Student: The target is a bacterial polymerase nucleotidyl transferase domain-containing protein.

Target sequence: MNHAILSPHRLQTLLKDFLARHGEEYHLLALGYFGSYARGEATPDSDVDVVFKTDKPDLFVTAMMKQDIEAMLNRPVDVVRLRDKMNPGLKSRIEQEAIYV

Starting nanobody: QVQLVETGGGLVQPGGSLRLSCTASGFTFNAPTENWVRQAPGKGLEWLSSIFEYSGYKLYADSVKGRFTISRDNAKNTLYLQMNSLQPDDTAVYFCAKGSWIGNTPRYDYWGQGTQVTVSS

Computed backbone of the complex, before any changes:
Amino acid sequence: MNHAILSPHRLQTLLKDFLARHGEEYHLLALGYFGSYARGEATPDSDVDVVFKTDKPDLFVTAMMKQDIEAMLNRPVDVVRLRDKMNPGLKSRIEQEAIYV
Amino acid sequence: QVQLVETGGGLVQPGGSLRLSCTASGFTFNAPTENWVRQAPGKGLEWLSSIFEYSGYKLYADSVKGRFTISRDNAKNTLYLQMNSLQPDDTAVYFCAKGSWIGNTPRYDYWGQGTQVTVSS
């Protein structure tokens, strides 16, 4: 099922609510979004690209967080942990455009 | 409406310390960072430090790392900047600002009036 594009206000509100409710549980230092939603280029088929920073990285915790954010936004979500060593193109994109809540 | 009020500026000798305060009142929408920014005479704005409101995550400019400490007292809705080992080139008007962090760049949506810090013998 295709969903309407989230408005910037609604996406920010939902991610801010997620950070307030689950930030400690998921050890979040920062949470934001990038990609087509951050550039104002999202389509109904666009995933939401989410970036986060943590001091306690854990693959299972990250997978649970992805599922929770997908449930909250009711659409596919890609979550990316911001780190010093990562794909240079992806890191550059995040560093240019990510909008943190 | 949002108001930010800085206090704690003044004259200090080189090597000295000051603590700046910024008290906030009113409501902001999606301004998750609180920031310290300074403007030296004849120069542009220089970002110094940010703190993320919900997590307490802190960022510092290289020029002040190790000397300045940002902190927050949520009960008093007050932001602090502890400045140690001050030198004459730290002389500036210091502003607190609320805003966002976009990519690697802070954006400032709400500003205080600024407080003067002068470091001189």
């Amino acid at each position: 099922m295709n969903h309407a594009i989230l408005s910037p206000h609604r996406l920010q509100t939902l991610l801010k609510d997620f950070l307030a409710r689950h930030g400690e549980e998921y050890h979040l230092l920062a949470l934001g979004y990038f990609g087509s939603y951050a550039r104002g280029e999202a389509t109904p088929d666009s995933d939401v690209d989410v970036v986060f920073k943590t001091d306690k990285p854990d693959l299972f915790v990250t997978a649970m967080m992805k599922q929770d954010i997908e449930a909250m936004l009711n659409r596919p979500v890609d979550v990316v942990r911001l780190r010093d060593k990562m794909n240079p193109g992806l890191k550059s994109r995040i560093e240019q455009e990510a909008i943190y809540v | 409406q949002v108001q930010l009020v800085e206090t704690g500026g003044g004259l200090v000798q080189p090597g000295g310390s000051l603590r700046l305060s910024c008290t906030a009142s009113g409501f902001t929408f999606n301004a998750p960072t609180e920031n310290w920014v300074r403007q030296a005479p004849g120069k542009g704005l220089e970002w110094l430090s940010s703190i993320f409101e919900y997590s307490g995550y802190k960022l510092y400019a290289d020029s002040v790392k190790g000397r300045f400490t940002i902190s927050r007292d949520n009960a008093k809705n007050t932001l602090y900047l502890q400045m140690n080992s001050l030198q004459p080139d730290d002389t500036a008007v210091y502003f607190c600002a609320k805003g966002s962090w976009i990519g690697n760049t802070p954006r400032y949506d709400y500003w205080g009036q600024g407080t003067q810090v002068t470091v001189s013998s």

Tutor: All structures and outcomes here are predicted by a model, not measured in experiments.

Student: What do Tyr54→Gln and Tyr57→Trp do to the nanobody?

Tutor: This candidate scores below the start, our baseline. In CDR2, Tyr54 rests against target Leu19, and Tyr57 against target Leu29 and Lys53. The variant has no reliable placement. Polar glutamine may suit leucine poorly, or tryptophan may be too bulky.

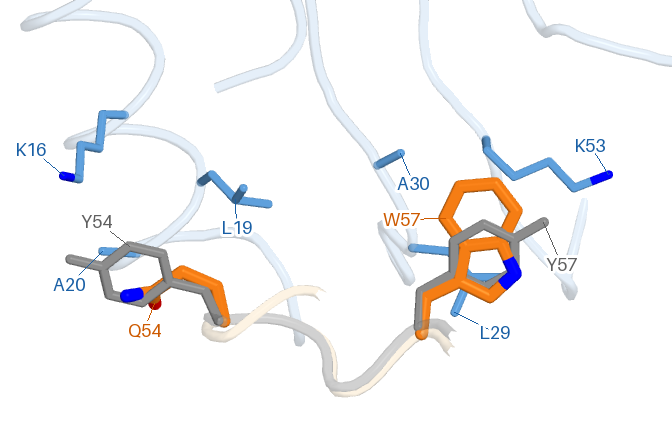
Tyr54→Gln and Tyr57→Trp, with old side chains gray, new ones orange, and target residues including Leu19, Leu29 and Lys53 blue. Dashes in these pictures mark polar contacts in a single prediction; only those that persist from model to model count as bonds in the text.

Student: How about Asn30→Leu with Phe52→Trp?

Tutor: The modelled interaction gets weaker. Asn30 in CDR1 hydrogen-bonds to target Gln12, while Phe52 in CDR2 lies against target Ala30 and Tyr100. Leucine's side chain cannot hydrogen-bond and tryptophan needs more room, but the new contacts are too uncertain to blame either.

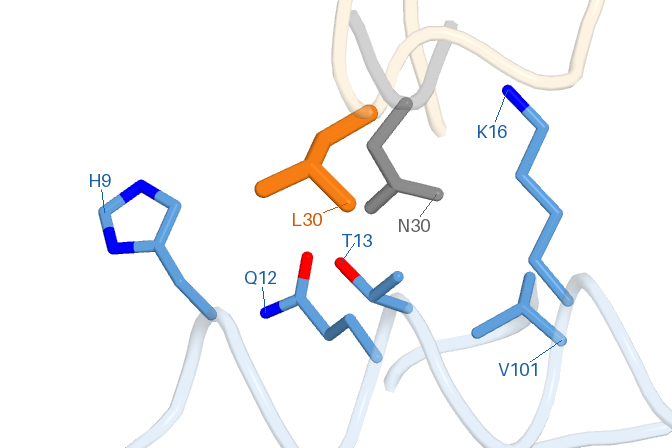
Asn30→Leu near target His9, Gln12 and Lys16.

Student: And Trp101→Glu with Gly103→Ser?

Tutor: That is expected to be a weaker binder. These CDR3 residues make backbone-to-backbone hydrogen bonds, Trp101 with target Tyr100 and Gly103 with target Ala98. The candidate has no dependable pose. Glutamate could keep a backbone bond, but probably cannot replace tryptophan's packing against that tyrosine.

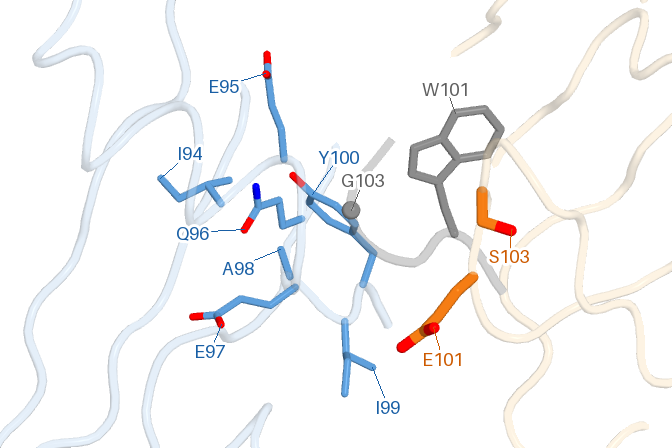
Trp101→Glu and Gly103→Ser laid onto the baseline pose, near target Ala98 and Tyr100.

Student: What happens with Pro32→Val?

Tutor: The modelled interface improves, and this becomes the baseline. Pro32 in CDR1 touches target Val101, whereas Val32 reaches both target Tyr100 and Val101. A small, branched hydrophobic side chain seems to fit this patch better, and removing proline may let the loop adjust. The gain comes even though binder Phe29 loses its contact with target His9, and binder Asn30 its hydrogen bond and packing with target Gln12.

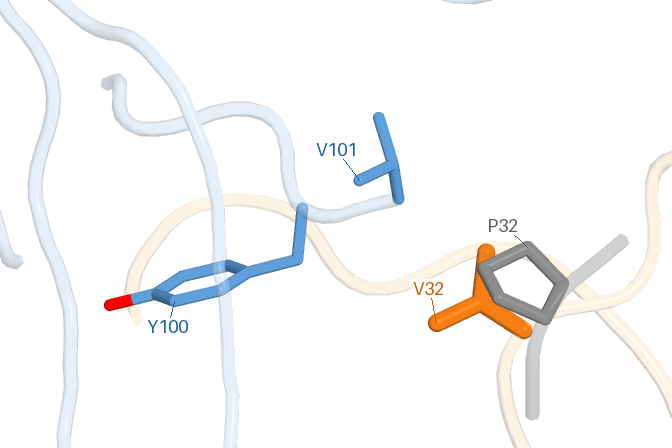
Pro32→Val beside target Tyr100 and Val101.

Student: What about Tyr57→Asn and Gly103→Leu?

Tutor: They score far below the baseline, and the binding arrangement is unresolved. Asparagine offers less surface than tyrosine to target Leu29 and Lys53. Leucine adds bulk where the binder's backbone meets target Ala98. Either could be costly.

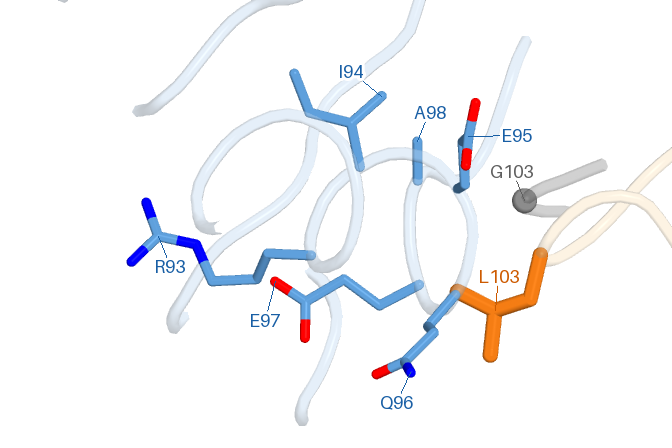
Gly103→Leu overlaid on the baseline pose, near target Glu95 and Ala98.

Student: How do Ser55→Glu and Gly103→Arg fare?

Tutor: The modelled interface deteriorates sharply. Ser55 in CDR2 sits against target Leu29 and hydrogen-bonds to its backbone, so both substitutions put long, charged side chains where small residues approach the target's main chain. Crowding is plausible, though there is no trustworthy pose to show it.

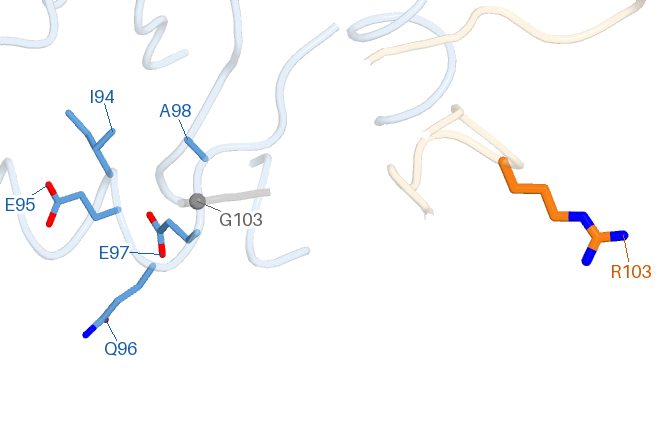
Gly103→Arg laid onto the baseline pose, near target Glu95, Glu97 and Ala98.

Student: And Tyr54→Gly with Gly103→Glu?

Tutor: This is expected to be a much weaker binder. In the current baseline, Tyr54 covers target Leu19 and Ala20 and hydrogen-bonds to that alanine's backbone. Glycine has no side chain to do this, while glutamate at 103 may be repelled by target Glu95 and Glu97. The candidate's own contacts are uncertain.

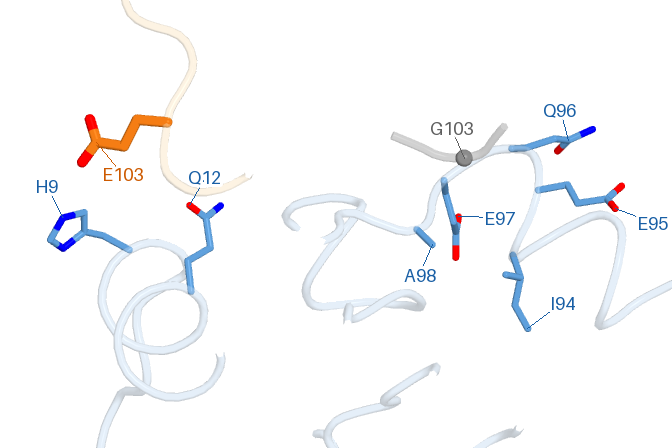
Gly103→Glu overlaid on the baseline pose, near target Glu95, Glu97 and Ala98.

Student: What does Asn104→Gly do?

Tutor: The modelled interaction gets far weaker, leaving no credible placement. Asn104 in CDR3 leans on target Glu95, and their backbones share a hydrogen bond. Glycine could form that bond too, so the loss suggests that asparagine's side chain matters, or that glycine makes the loop too flexible.

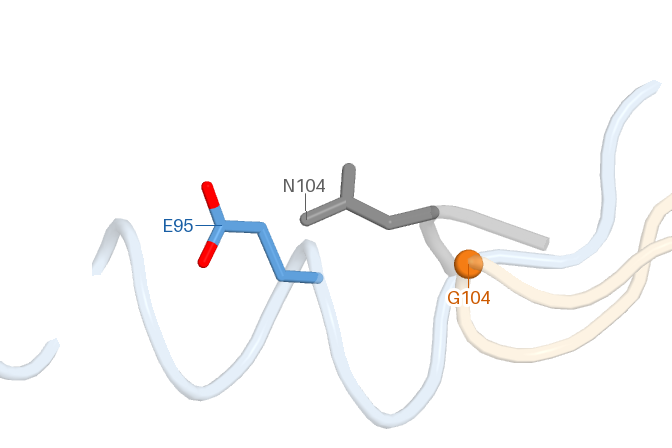
Asn104→Gly beside target Glu95.

Student: What about Gly103→Pro with Asn104→Asp?

Tutor: The pair scores far below the baseline. The original residues bond to the backbones of target Ala98 and Glu95; their replacements cannot be placed reliably. Proline restricts the backbone and lacks an amide hydrogen, while aspartate brings negative charge toward a glutamate. Both could disturb the pairing.

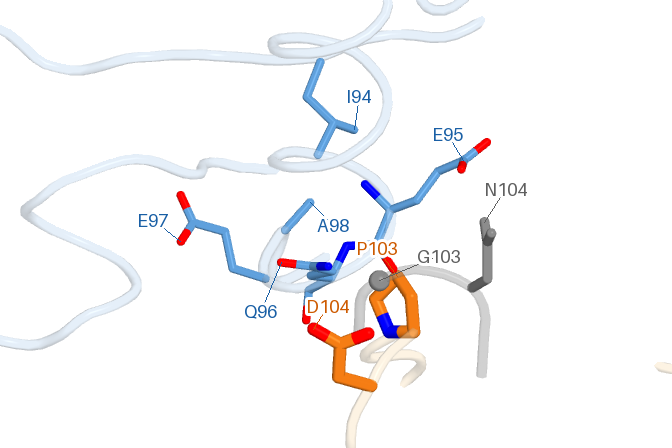
Gly103→Pro and Asn104→Asp laid onto the baseline pose, near target Glu95 and Ala98.

Student: How does Val32→Leu compare?

Tutor: The modelled interface deteriorates greatly. Valine nestles against target Tyr100 and Val101, but leucine gives no convincing pose. Both are hydrophobic, so shape is the likely issue: leucine is longer and branches farther from the backbone.

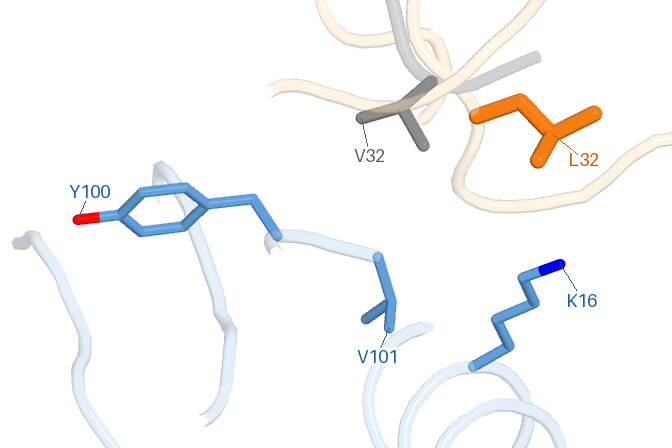
Val32→Leu near target Lys16, Tyr100 and Val101.

Student: And Gly103→Arg together with Asn104→Gly?

Tutor: A much weaker binder is expected. The backbone bonds to target Ala98 and Glu95 give way to an unresolved arrangement. Asn104→Gly is already very damaging alone, so this says little about arginine, except that it brings no rescue despite the acidic neighbours.

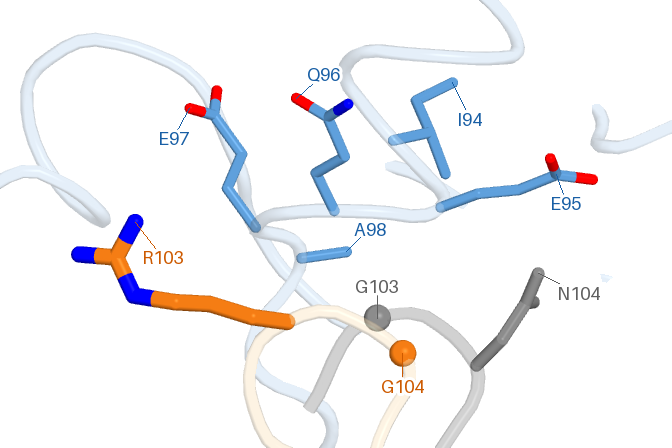
Gly103→Arg and Asn104→Gly overlaid on the baseline pose, near target Glu95, Glu97 and Ala98.

Student: What happens with Asn30→Tyr?

Tutor: It scores about level with the baseline and is not kept. Asn30 only grazes target Lys16. Tyrosine reaches target Gln12, and binder Phe29 regains its contact with target His9. These extra contacts apparently add little.

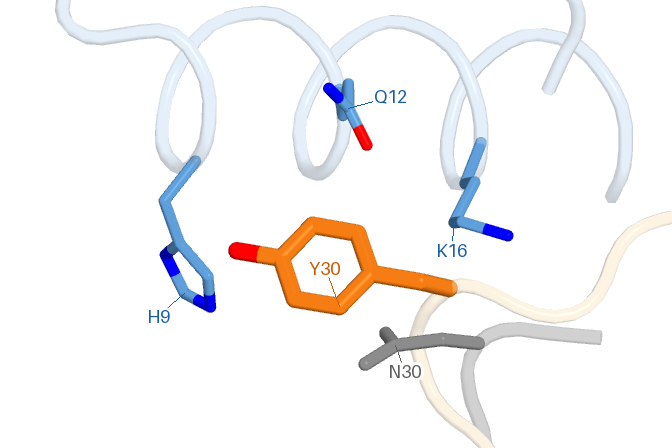
Asn30→Tyr near target His9, Gln12 and Lys16.

Student: How about Tyr54→Ala and Gly103→Asp?

Tutor: The modelled interaction gets much weaker, with no clear binding geometry. Alanine probably covers less of target Leu19 and Ala20 than tyrosine does. Aspartate adds bulk and negative charge at the backbone bond to target Ala98, in an already acidic stretch. Their effects cannot be separated.

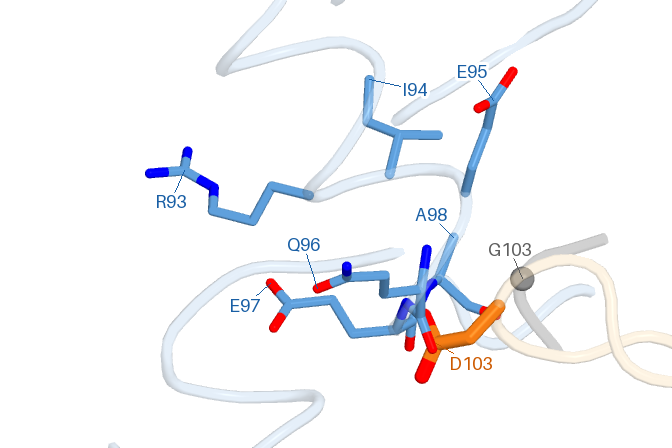
Gly103→Asp laid onto the baseline pose, near target Glu95, Glu97 and Ala98.

Student: And Asn30→Asp with Tyr54→Met?

Tutor: This candidate scores above the baseline and replaces it. Asp30, like asparagine, only brushes target Lys16, though their opposite charges might help. Met54 keeps the packing against target Leu19 and Ala20 but loses tyrosine's hydrogen bond. That bond seems dispensable, and a flexible nonpolar chain may suit this helical surface, but neither substitution can be credited alone.

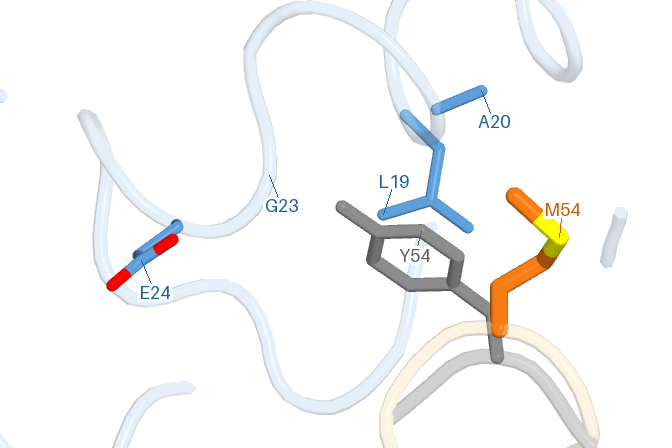
Tyr54→Met beside target Leu19 and Ala20.

Student: What do Phe29→Tyr and Tyr57→His do?

Tutor: The modelled interface deteriorates. Phe29 in CDR1 scarcely reaches target Lys16, whereas Tyr29 hydrogen-bonds to it through the binder's backbone. His57 keeps tyrosine's contacts with target Leu29 and Lys53 and adds a hydrogen bond to that lysine. The contacts do not explain the decline.

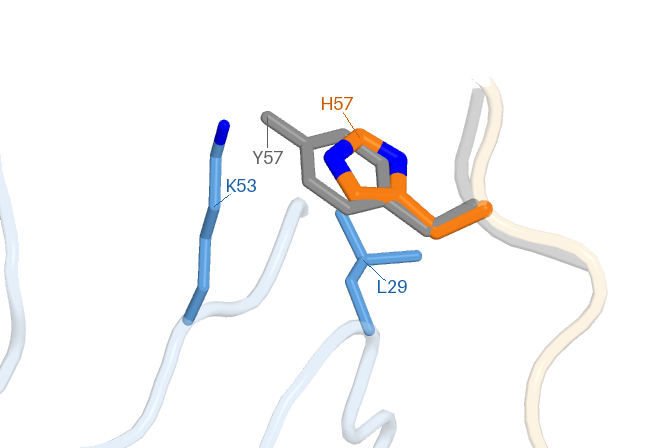
Tyr57→His beside target Leu29 and Lys53.

Student: What about Ala31→Ile with Ser55→Asp?

Tutor: That scores far below the baseline and cannot be positioned with confidence. The backbone of Ala31 in CDR1 hydrogen-bonds to target Lys16, and isoleucine may crowd that approach. Aspartate lacks serine's hydrogen-bond-donating hydroxyl, so it may be a poor partner for the backbone of target Leu29.

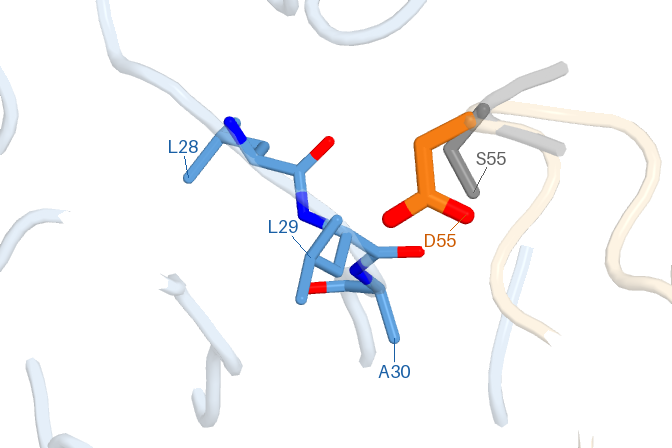
Ser55→Asp overlaid on the baseline pose, near target Leu28, Leu29 and Ala30.

Student: How does Asn104→Gly fare on the current baseline?

Tutor: Again the modelled interaction gets far weaker. Asparagine's packing and backbone bond with target Glu95 are replaced by no dependable arrangement. Having Asp30 and Met54 in the binder does not appear to relieve its reliance on this residue.

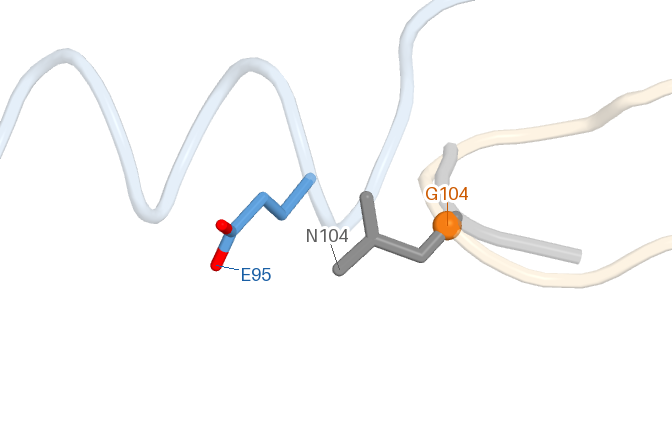
Asn104→Gly next to target Glu95.

Student: And Val32→Leu with Ser55→Glu?

Tutor: This is expected to be a far weaker binder, and its contacts are unresolved. In the baseline, Val32 meets target Tyr100 and Val101, and Ser55 bonds to target Leu29. Leucine at 32 is very harmful alone, so glutamate's share is unknown.

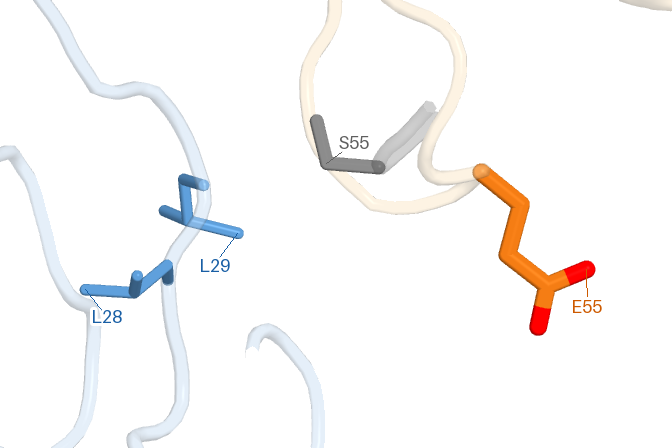
Ser55→Glu laid onto the baseline pose, near target Leu28 and Leu29.

Student: What happens with Met54→Leu and Trp101→Tyr?

Tutor: The modelled interaction gets stronger, and both substitutions are kept. Leu54 retains methionine's contacts with target Leu19 and Ala20 and also reaches target Lys16. Tyr101 preserves tryptophan's backbone bond and packing with target Tyr100. Broader coverage of the helix may explain the gain, but the smaller aromatic residue could contribute too.

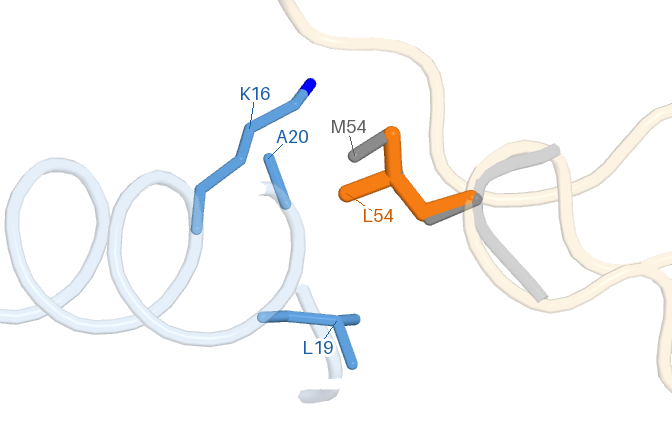
Met54→Leu beside target Lys16, Leu19 and Ala20.

Student: Which candidate ranks highest overall?

Tutor: That one, carrying Asn30→Asp, Pro32→Val, Tyr54→Leu and Trp101→Tyr relative to the start. It scores far above the starting nanobody, with moderate confidence in its predicted interface.

Final sequence: QVQLVETGGGLVQPGGSLRLSCTASGFTFDAVTENWVRQAPGKGLEWLSSIFELSGYKLYADSVKGRFTISRDNAKNTLYLQMNSLQPDDTAVYFCAKGSYIGNTPRYDYWGQGTQVTVSS

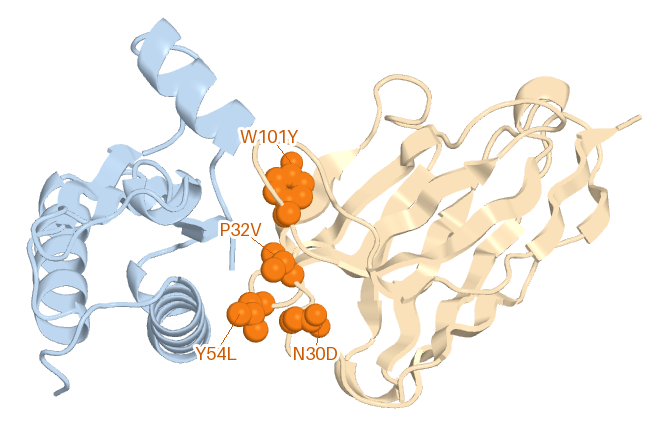
The whole final complex, with the target pale blue, the binder pale orange, and side chains that differ from the start as orange spheres.

Student: So what does this target want from a binder?

Tutor: The predictions favor a CDR3 whose backbone pairs with target Tyr100, Ala98 and Glu95, using an aromatic residue at 101, glycine at 103 and asparagine at 104. In CDR1, they favor compact valine at 32 against target Tyr100 and Val101, with the backbones of binder Phe29 and Ala31 bonding to target Lys16. Binder position 30 looks tolerant. In CDR2, they favor Phe52 against target Ala30, a nonpolar chain such as leucine at 54 over target Leu19 and Ala20, small Ser55 at the backbone of target Leu29, and Tyr57 across target Leu29 and Lys53.

The clearest things to avoid in the binder are leucine at 32 and glycine at 104, each damaging alone. Replacing Gly103, putting an acidic residue at 55, or cutting 54 down to alanine or glycine also looks unfavorable, though that evidence comes only from paired substitutions.